The target was a tetratricopeptide repeat protein from Proteus mirabilis, possibly just one domain of it.

Target sequence: VKQDYHNAFLWSQKAAEQGEALAQLRLGNLYYDGQGVKQDYHNAFLWTQKAAEQGEALAQLRLGNLYYDGQGVKQDYHNAFLWFQKAAE

Starting antibody Fv, with heavy chain (HC) and light chain (LC) each numbered sequentially: VH: QVQLQQSGAELVKPGASVKLSCTPSGFTIPDFVIQWVKQRPEQGLEWIGRIILLSLNTKYDPKFQGKATITADTSSNTAYLQLSSLTSEDTAVYYCASFWLDPDSDGIYEYWGQGTTVTVSS VL: DIEMTQSPSSLGVSVGEKVTMSCKSSQNLFSSSYNKNLLAWYQQKPGQSPKLLIYWASTRYSGVPDRFTGTGSGTDFTLTISSVKAEDLAVYYCQQFYGVIKTFGAGTKLELK

Every structure and every effect on binding described here came from computation, not experiment.

## Trial 1: HC 54, LC 34 and LC 97

This mutant combined HC leucine 54 to valine, LC tyrosine 34 to asparagine and LC phenylalanine 97 to leucine. Honestly, it looked like an improvement in predicted binding, and it became the best design so far.

HC Val54 kept leucine's contacts with target Leu61 and Phe84. In CDR-L1, Asn34 traded tyrosine's packing against target His78 for a hydrogen bond to the backbone of target Tyr77, a natural job for a small amide. LC Leu97 kept its backbone hydrogen bond to Tyr77 but stopped packing there, while LC Trp56 gained a contact. The new bond may have helped, though no change was tested alone.

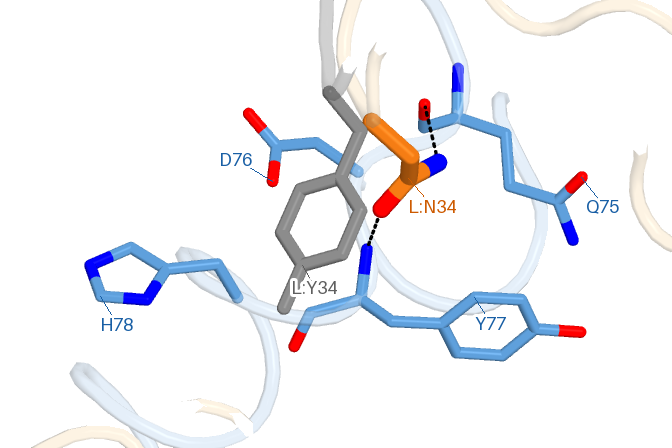
LC tyrosine 34 to asparagine near target Gln75, Asp76, Tyr77 and His78, with the old side chain gray, the new one orange and target residues blue. Throughout, dashed lines are the polar contacts of just the one model drawn; the discussion ignores those that don't recur across predictions.

## Trial 2: HC 105 and LC 99

With HC serine 105 to threonine and LC glycine 99 to aspartate, predicted binding surpassed that of the best design so far, and both changes were kept.

Neither new residue touched the target steadily, and the old glycine had only grazed target Gln75. HC Leu101 did gain packing against target Tyr77, so the CDR3 loops may have settled differently, but direct contacts did not explain the gain.

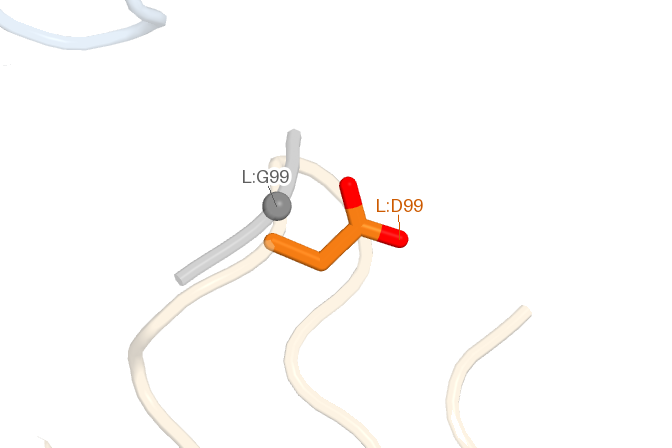
LC glycine 99 to aspartate, with no target residue close enough to draw.

## Trial 3: HC 100, HC 103 and LC 102

Together, HC tryptophan 100 to methionine, HC proline 103 to leucine and LC lysine 102 to asparagine were likely neutral for predicted binding. They were not kept.

In CDR-H3, Met100 packed against target Phe81 as tryptophan had. Leu103 retained proline's contacts with target Phe81 and Leu82 but replaced a backbone hydrogen bond to target His78 with packing, and HC Leu101 reached His78 too. The shorter LC Asn102 lost lysine's hydrogen bond to target Tyr77. Extra packing may have offset the lost bonds.

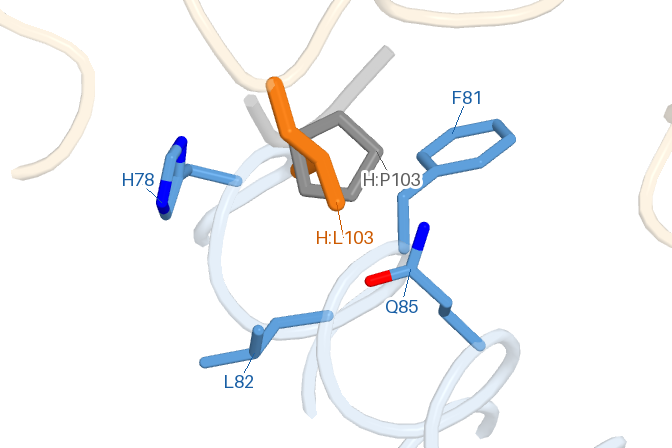
HC proline 103 to leucine beside target His78, Phe81, Leu82 and Gln85.

## Trial 4: HC 99 and LC 31

The mutant carrying HC phenylalanine 99 to methionine and LC serine 31 to aspartate looked like a big step backward in the model, and was dropped.

HC Phe99 had rested against target Tyr77 and Phe81, whereas flexible methionine touched Tyr68 and Phe81. LC residue 31 hardly met the target in either form, but its neighbors shifted. LC Ser33 lost its grip on target Gln75 and Asp76, and LC Asn34 switched a hydrogen bond from Gln75 to Asp76. Either the missing ring or the disturbed loop could have been responsible.

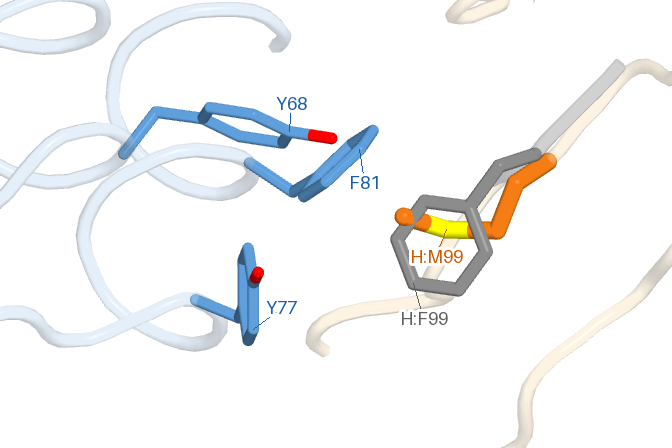
HC phenylalanine 99 to methionine among target Tyr68, Tyr77 and Phe81.

## Trial 5: HC 50 and HC 57

After HC arginine 50 to asparagine and HC asparagine 57 to glycine, computed binding trailed that of the best design so far, which stayed in place.

Both changes shortened CDR-H2 side chains. Arg50 had lain against target Tyr68 and formed a salt bridge with target Asp69, while neutral asparagine only brushed Tyr68. Gly57 gave up most of the contact with target Asn65. LC Lys102 picked up packing against Tyr68, apparently too little to compensate.

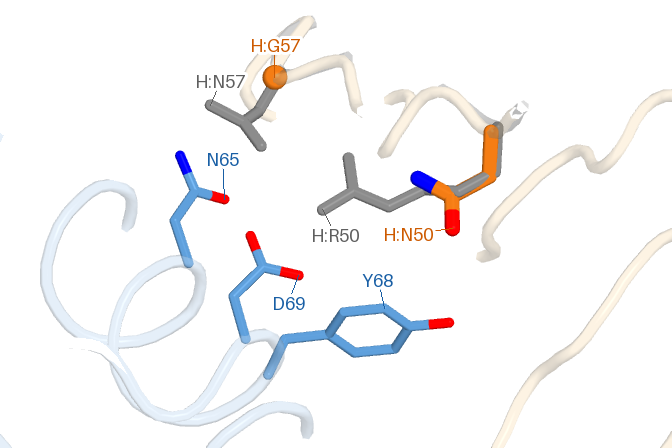
HC arginine 50 to asparagine and asparagine 57 to glycine opposite target Asn65, Tyr68 and Asp69.

## Trial 6: HC 33 and HC 103

Pairing HC valine 33 to leucine with HC proline 103 to leucine was predicted to be detrimental to binding, so neither was kept.

In CDR-H1, valine had touched target Tyr68 and Phe81, but the larger leucine touched only Tyr68. HC Leu103 again swapped the hydrogen bond to target His78 for packing, and LC Lys102 lost its bond to target Tyr77. Since Leu103 had also appeared in a neutral variant, suspicion leaned toward Leu33, although the accompanying changes differed.

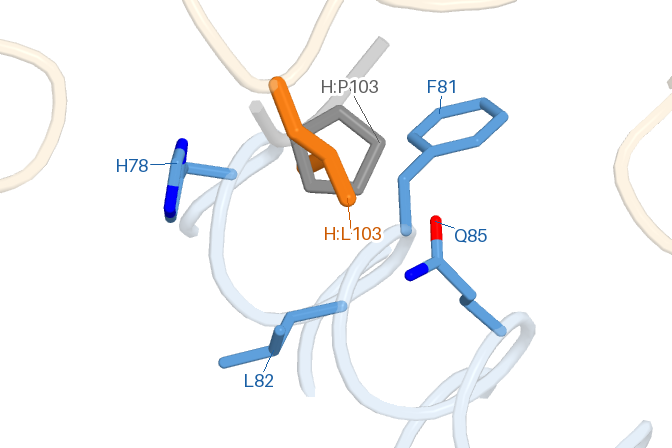
HC proline 103 to leucine with target His78, Phe81, Leu82 and Gln85.

## Trial 7: HC 31, HC 101 and LC 38

This mutant joined HC aspartate 31 to asparagine, HC leucine 101 to asparagine and LC leucine 38 to alanine. It looked like a major setback for predicted binding and was discarded.

HC Asn31 loosened the contact with target Phe84. HC Asn101 still touched target Tyr77 and Phe81 and added a hydrogen bond to the backbone of target His78, but burying an amide against aromatic rings can cost more than such a bond returns. LC Ala38 lost leucine's faint contacts, and LC Asn34 lost its bond to the Tyr77 backbone.

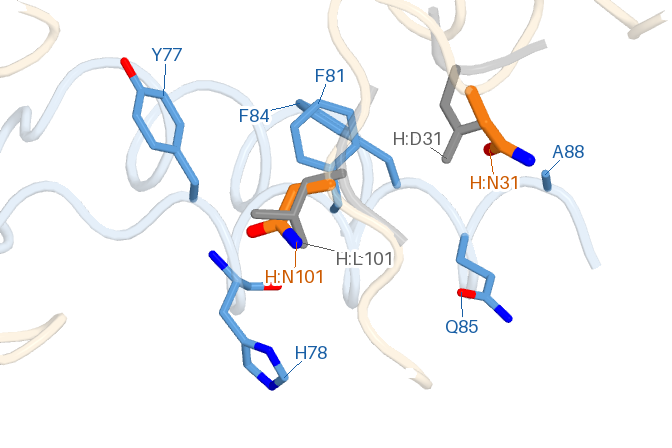
HC leucine 101 to asparagine and aspartate 31 to asparagine near target Tyr77, His78, Phe81, Phe84, Gln85 and Ala88.

## Trial 8: LC 34, LC 38 and LC 97

With LC asparagine 34 to leucine, LC leucine 38 to asparagine and LC leucine 97 to valine, modelled binding fell far behind the best design so far. All three were left behind.

LC Asn34 had been hydrogen bonding to target Gln75 and the Tyr77 backbone. Leucine's side chain could do neither and lay against target Asp76 instead. LC Asn38 supplied its own bond to Gln75, and LC Val97 kept the backbone bond to Tyr77, but LC Trp56 lost its packing there. The result suggested that position 34 was better served by a polar group.

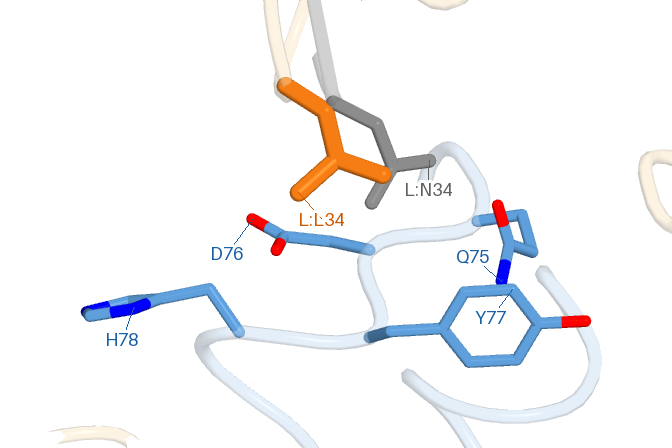
LC asparagine 34 to leucine beside target Gln75, Asp76, Tyr77 and His78.

## Trial 9: HC 99 and LC 33

HC phenylalanine 99 to tyrosine plus LC serine 33 to lysine was likely very harmful to predicted binding, and the pair was dropped.

HC Tyr99 hydrogen bonded to target Tyr68 and, like methionine earlier, packed against Tyr68 and Phe81 rather than Tyr77. LC Lys33 lost serine's bond to the target Gln75 backbone and brought its positive charge beside target Lys74. HC Asp31 also slipped off target Phe84. As in trial 4, position 99 and CDR-L1 changed together, so their effects could not be separated.

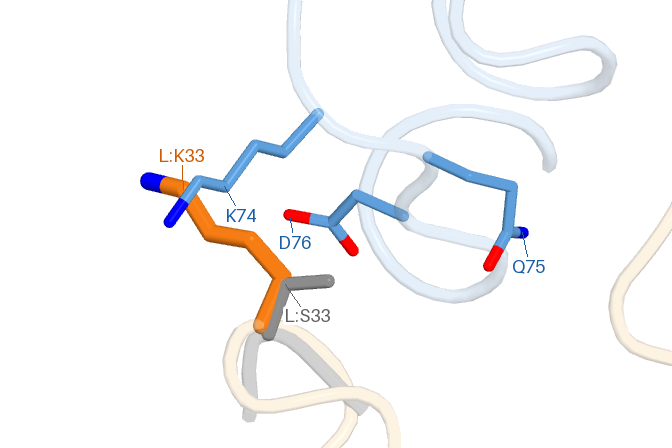
LC serine 33 to lysine near target Lys74, Gln75 and Asp76.

## Trial 10: HC 101 and HC 103

Honestly, the mutant with HC leucine 101 to serine and HC proline 103 to tyrosine looked like a long step backward in the prediction. It was not kept.

No reliable bound arrangement emerged, so the new contacts were unknown. The old residues had covered target Tyr77, Phe81 and Leu82. Serine offered little hydrophobic surface, and replacing proline with a bulky ring may have reshaped CDR-H3.

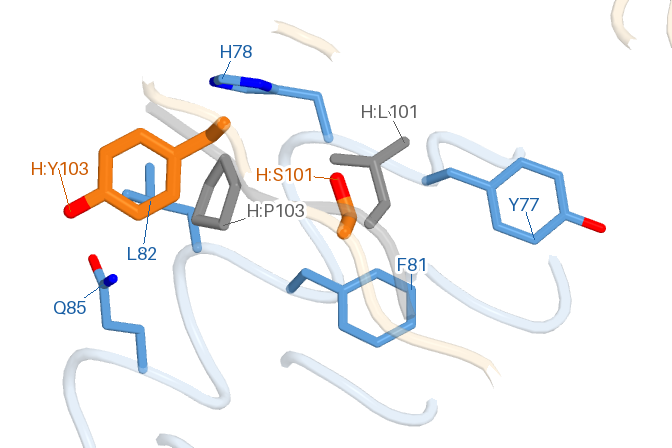
HC proline 103 to tyrosine and leucine 101 to serine, laid onto the earlier design's pose near target Tyr77, His78, Phe81, Leu82 and Gln85.

## Trial 11: HC 57 and LC 97

With HC asparagine 57 to serine and LC leucine 97 to phenylalanine, predicted binding resembled that of the best design so far, which held its place.

HC Ser57 only skimmed target Asn65 and Asp69, where asparagine had packed against Asn65. Restoring LC Phe97 brought back its packing against target Tyr77, while LC Trp56 lost that contact. The exchange may have been roughly even.

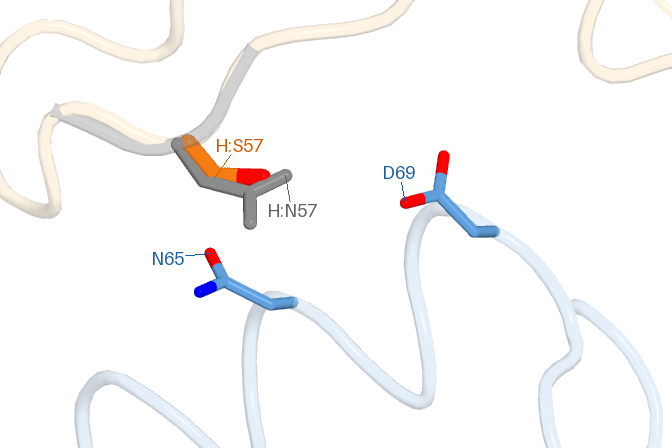
HC asparagine 57 to serine near target Asn65 and Asp69.

## Trial 12: HC 52 and HC 103

HC isoleucine 52 to methionine with HC proline 103 to valine was expected to weaken binding, and neither was carried forward.

HC Met52 kept isoleucine's contacts with target Tyr68 and Phe84 and also reached Asn65, but HC Arg50 stopped packing against Tyr68. HC Val103, like leucine before it, touched target His78, Phe81 and Leu82 without the backbone hydrogen bond. Proline's rigidity may have helped hold that loop in position.

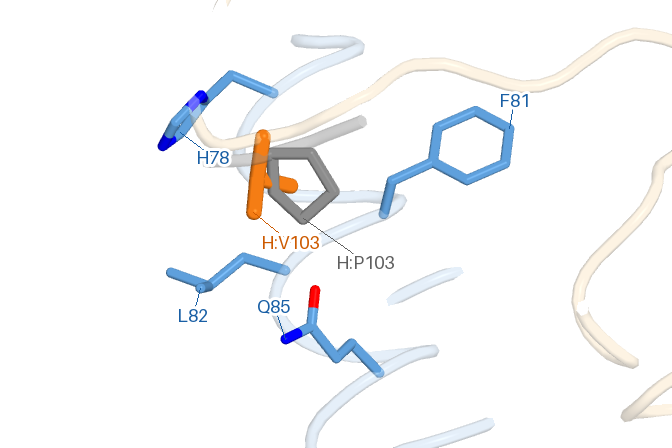
HC proline 103 to valine beside target His78, Phe81, Leu82 and Gln85.

## Trial 13: HC 50 and LC 100

The mutant combining HC arginine 50 to phenylalanine and LC valine 100 to arginine looked like a severe loss in computed binding, and was set aside.

The model could not place this variant with confidence. Both original residues had contacted target Asp69, and phenylalanine could not replace the salt bridge. Offering an arginine from the other chain did not rescue the design, perhaps because it was too large for valine's spot.

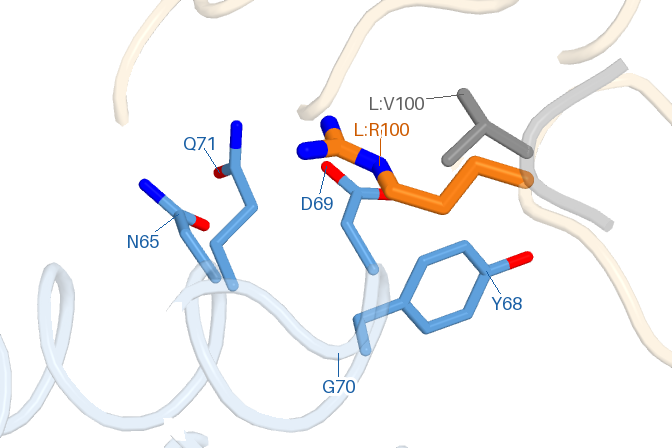
LC valine 100 to arginine, laid onto the earlier design's pose near target Asn65, Tyr68, Asp69, Gly70 and Gln71.

## Trial 14: HC 31 and LC 97

With HC aspartate 31 to glutamate and LC leucine 97 to tryptophan, predicted binding exceeded that of the best design so far, and this variant took over.

The longer HC Glu31 extended the contact from target Phe84 to Phe81 and Gln85. LC Trp97 kept the backbone bond to target Tyr77 and packed against it, this time without costing LC Trp56 its contact. Either change could have driven the gain. HC Phe99 lost its Tyr77 contact here too, so that loss alone probably did not explain trials 4 and 9.

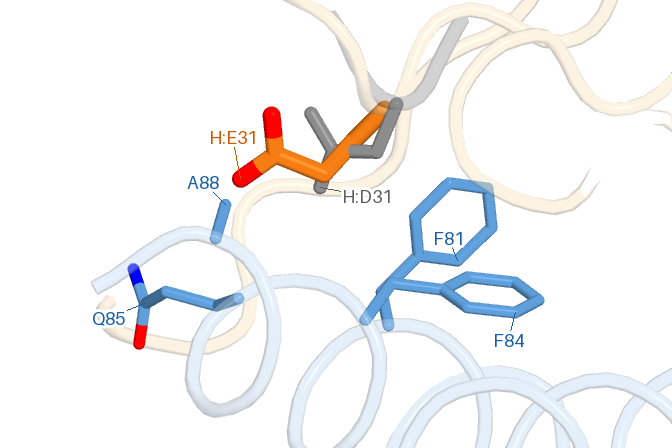
HC aspartate 31 to glutamate beside target Phe81, Phe84, Gln85 and Ala88.

## Trial 15: HC 100 and LC 31

HC tryptophan 100 to isoleucine with LC serine 31 to glycine was likely detrimental to predicted binding, and was not kept.

HC Ile100 still packed against target Phe81, and LC Gly31 lost only a glancing contact with target Gln75. LC Trp97, however, no longer packed against target Tyr77, suggesting an indirect cost. Methionine at HC 100 had been part of a neutral variant, so tryptophan was not clearly essential.

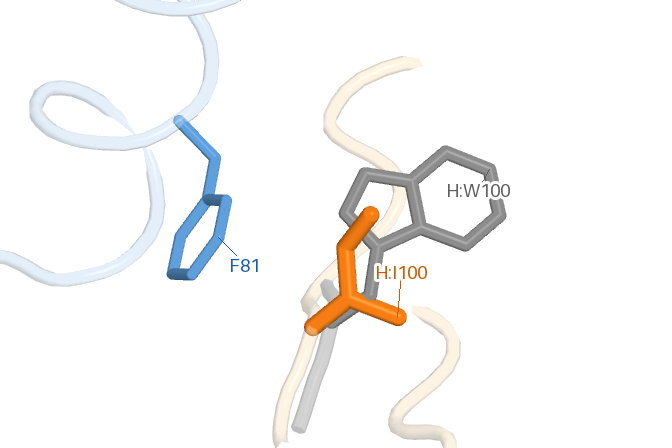
HC tryptophan 100 to isoleucine against target Phe81.

## What the predictions favored

The overall best came from trial 14, with far better predicted binding than the start. It carried Glu31, Val54 and Thr105 on the HC, and Asn34, Trp97 and Asp99 on the LC.

Final sequence: VH: QVQLQQSGAELVKPGASVKLSCTPSGFTIPEFVIQWVKQRPEQGLEWIGRIILVSLNTKYDPKFQGKATITADTSSNTAYLQLSSLTSEDTAVYYCASFWLDPDTDGIYEYWGQGTTVTVSS VL: DIEMTQSPSSLGVSVGEKVTMSCKSSQNLFSSSNNKNLLAWYQQKPGQSPKLLIYWASTRYSGVPDRFTGTGSGTDFTLTISSVKAEDLAVYYCQQWYDVIKTFGAGTKLELK

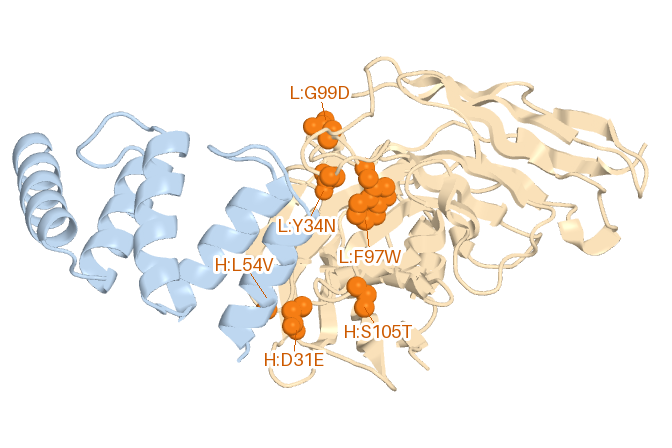
The final complex, with the target pale blue, the binder pale orange and side chains that differ from the start as orange spheres.

Because changes came in groups, the lessons for individual positions remained inferences. The predictions favored hydrophobic cover for the target's helical Tyr68, Tyr77, Phe81 and Phe84. On the HC, that meant compact Val33, Ile52 and Val54, aromatic Phe99 and Trp100, and aliphatic Leu101 and Pro103, with Glu31 reaching across to target Gln85. On the LC, Trp56 and Trp97 both packed against Tyr77.

Around that patch, the favored designs placed polar groups precisely. HC Arg50 paired with target Asp69, while the small LC Ser33 and Asn34 hydrogen bonded to target Gln75 and the Tyr77 backbone. The predictions argued for avoiding polar residues at HC 101, replacements for HC Arg50 or Phe99, and changes that disturbed the CDR-L1 hydrogen bonds, even when a new contact appeared in exchange.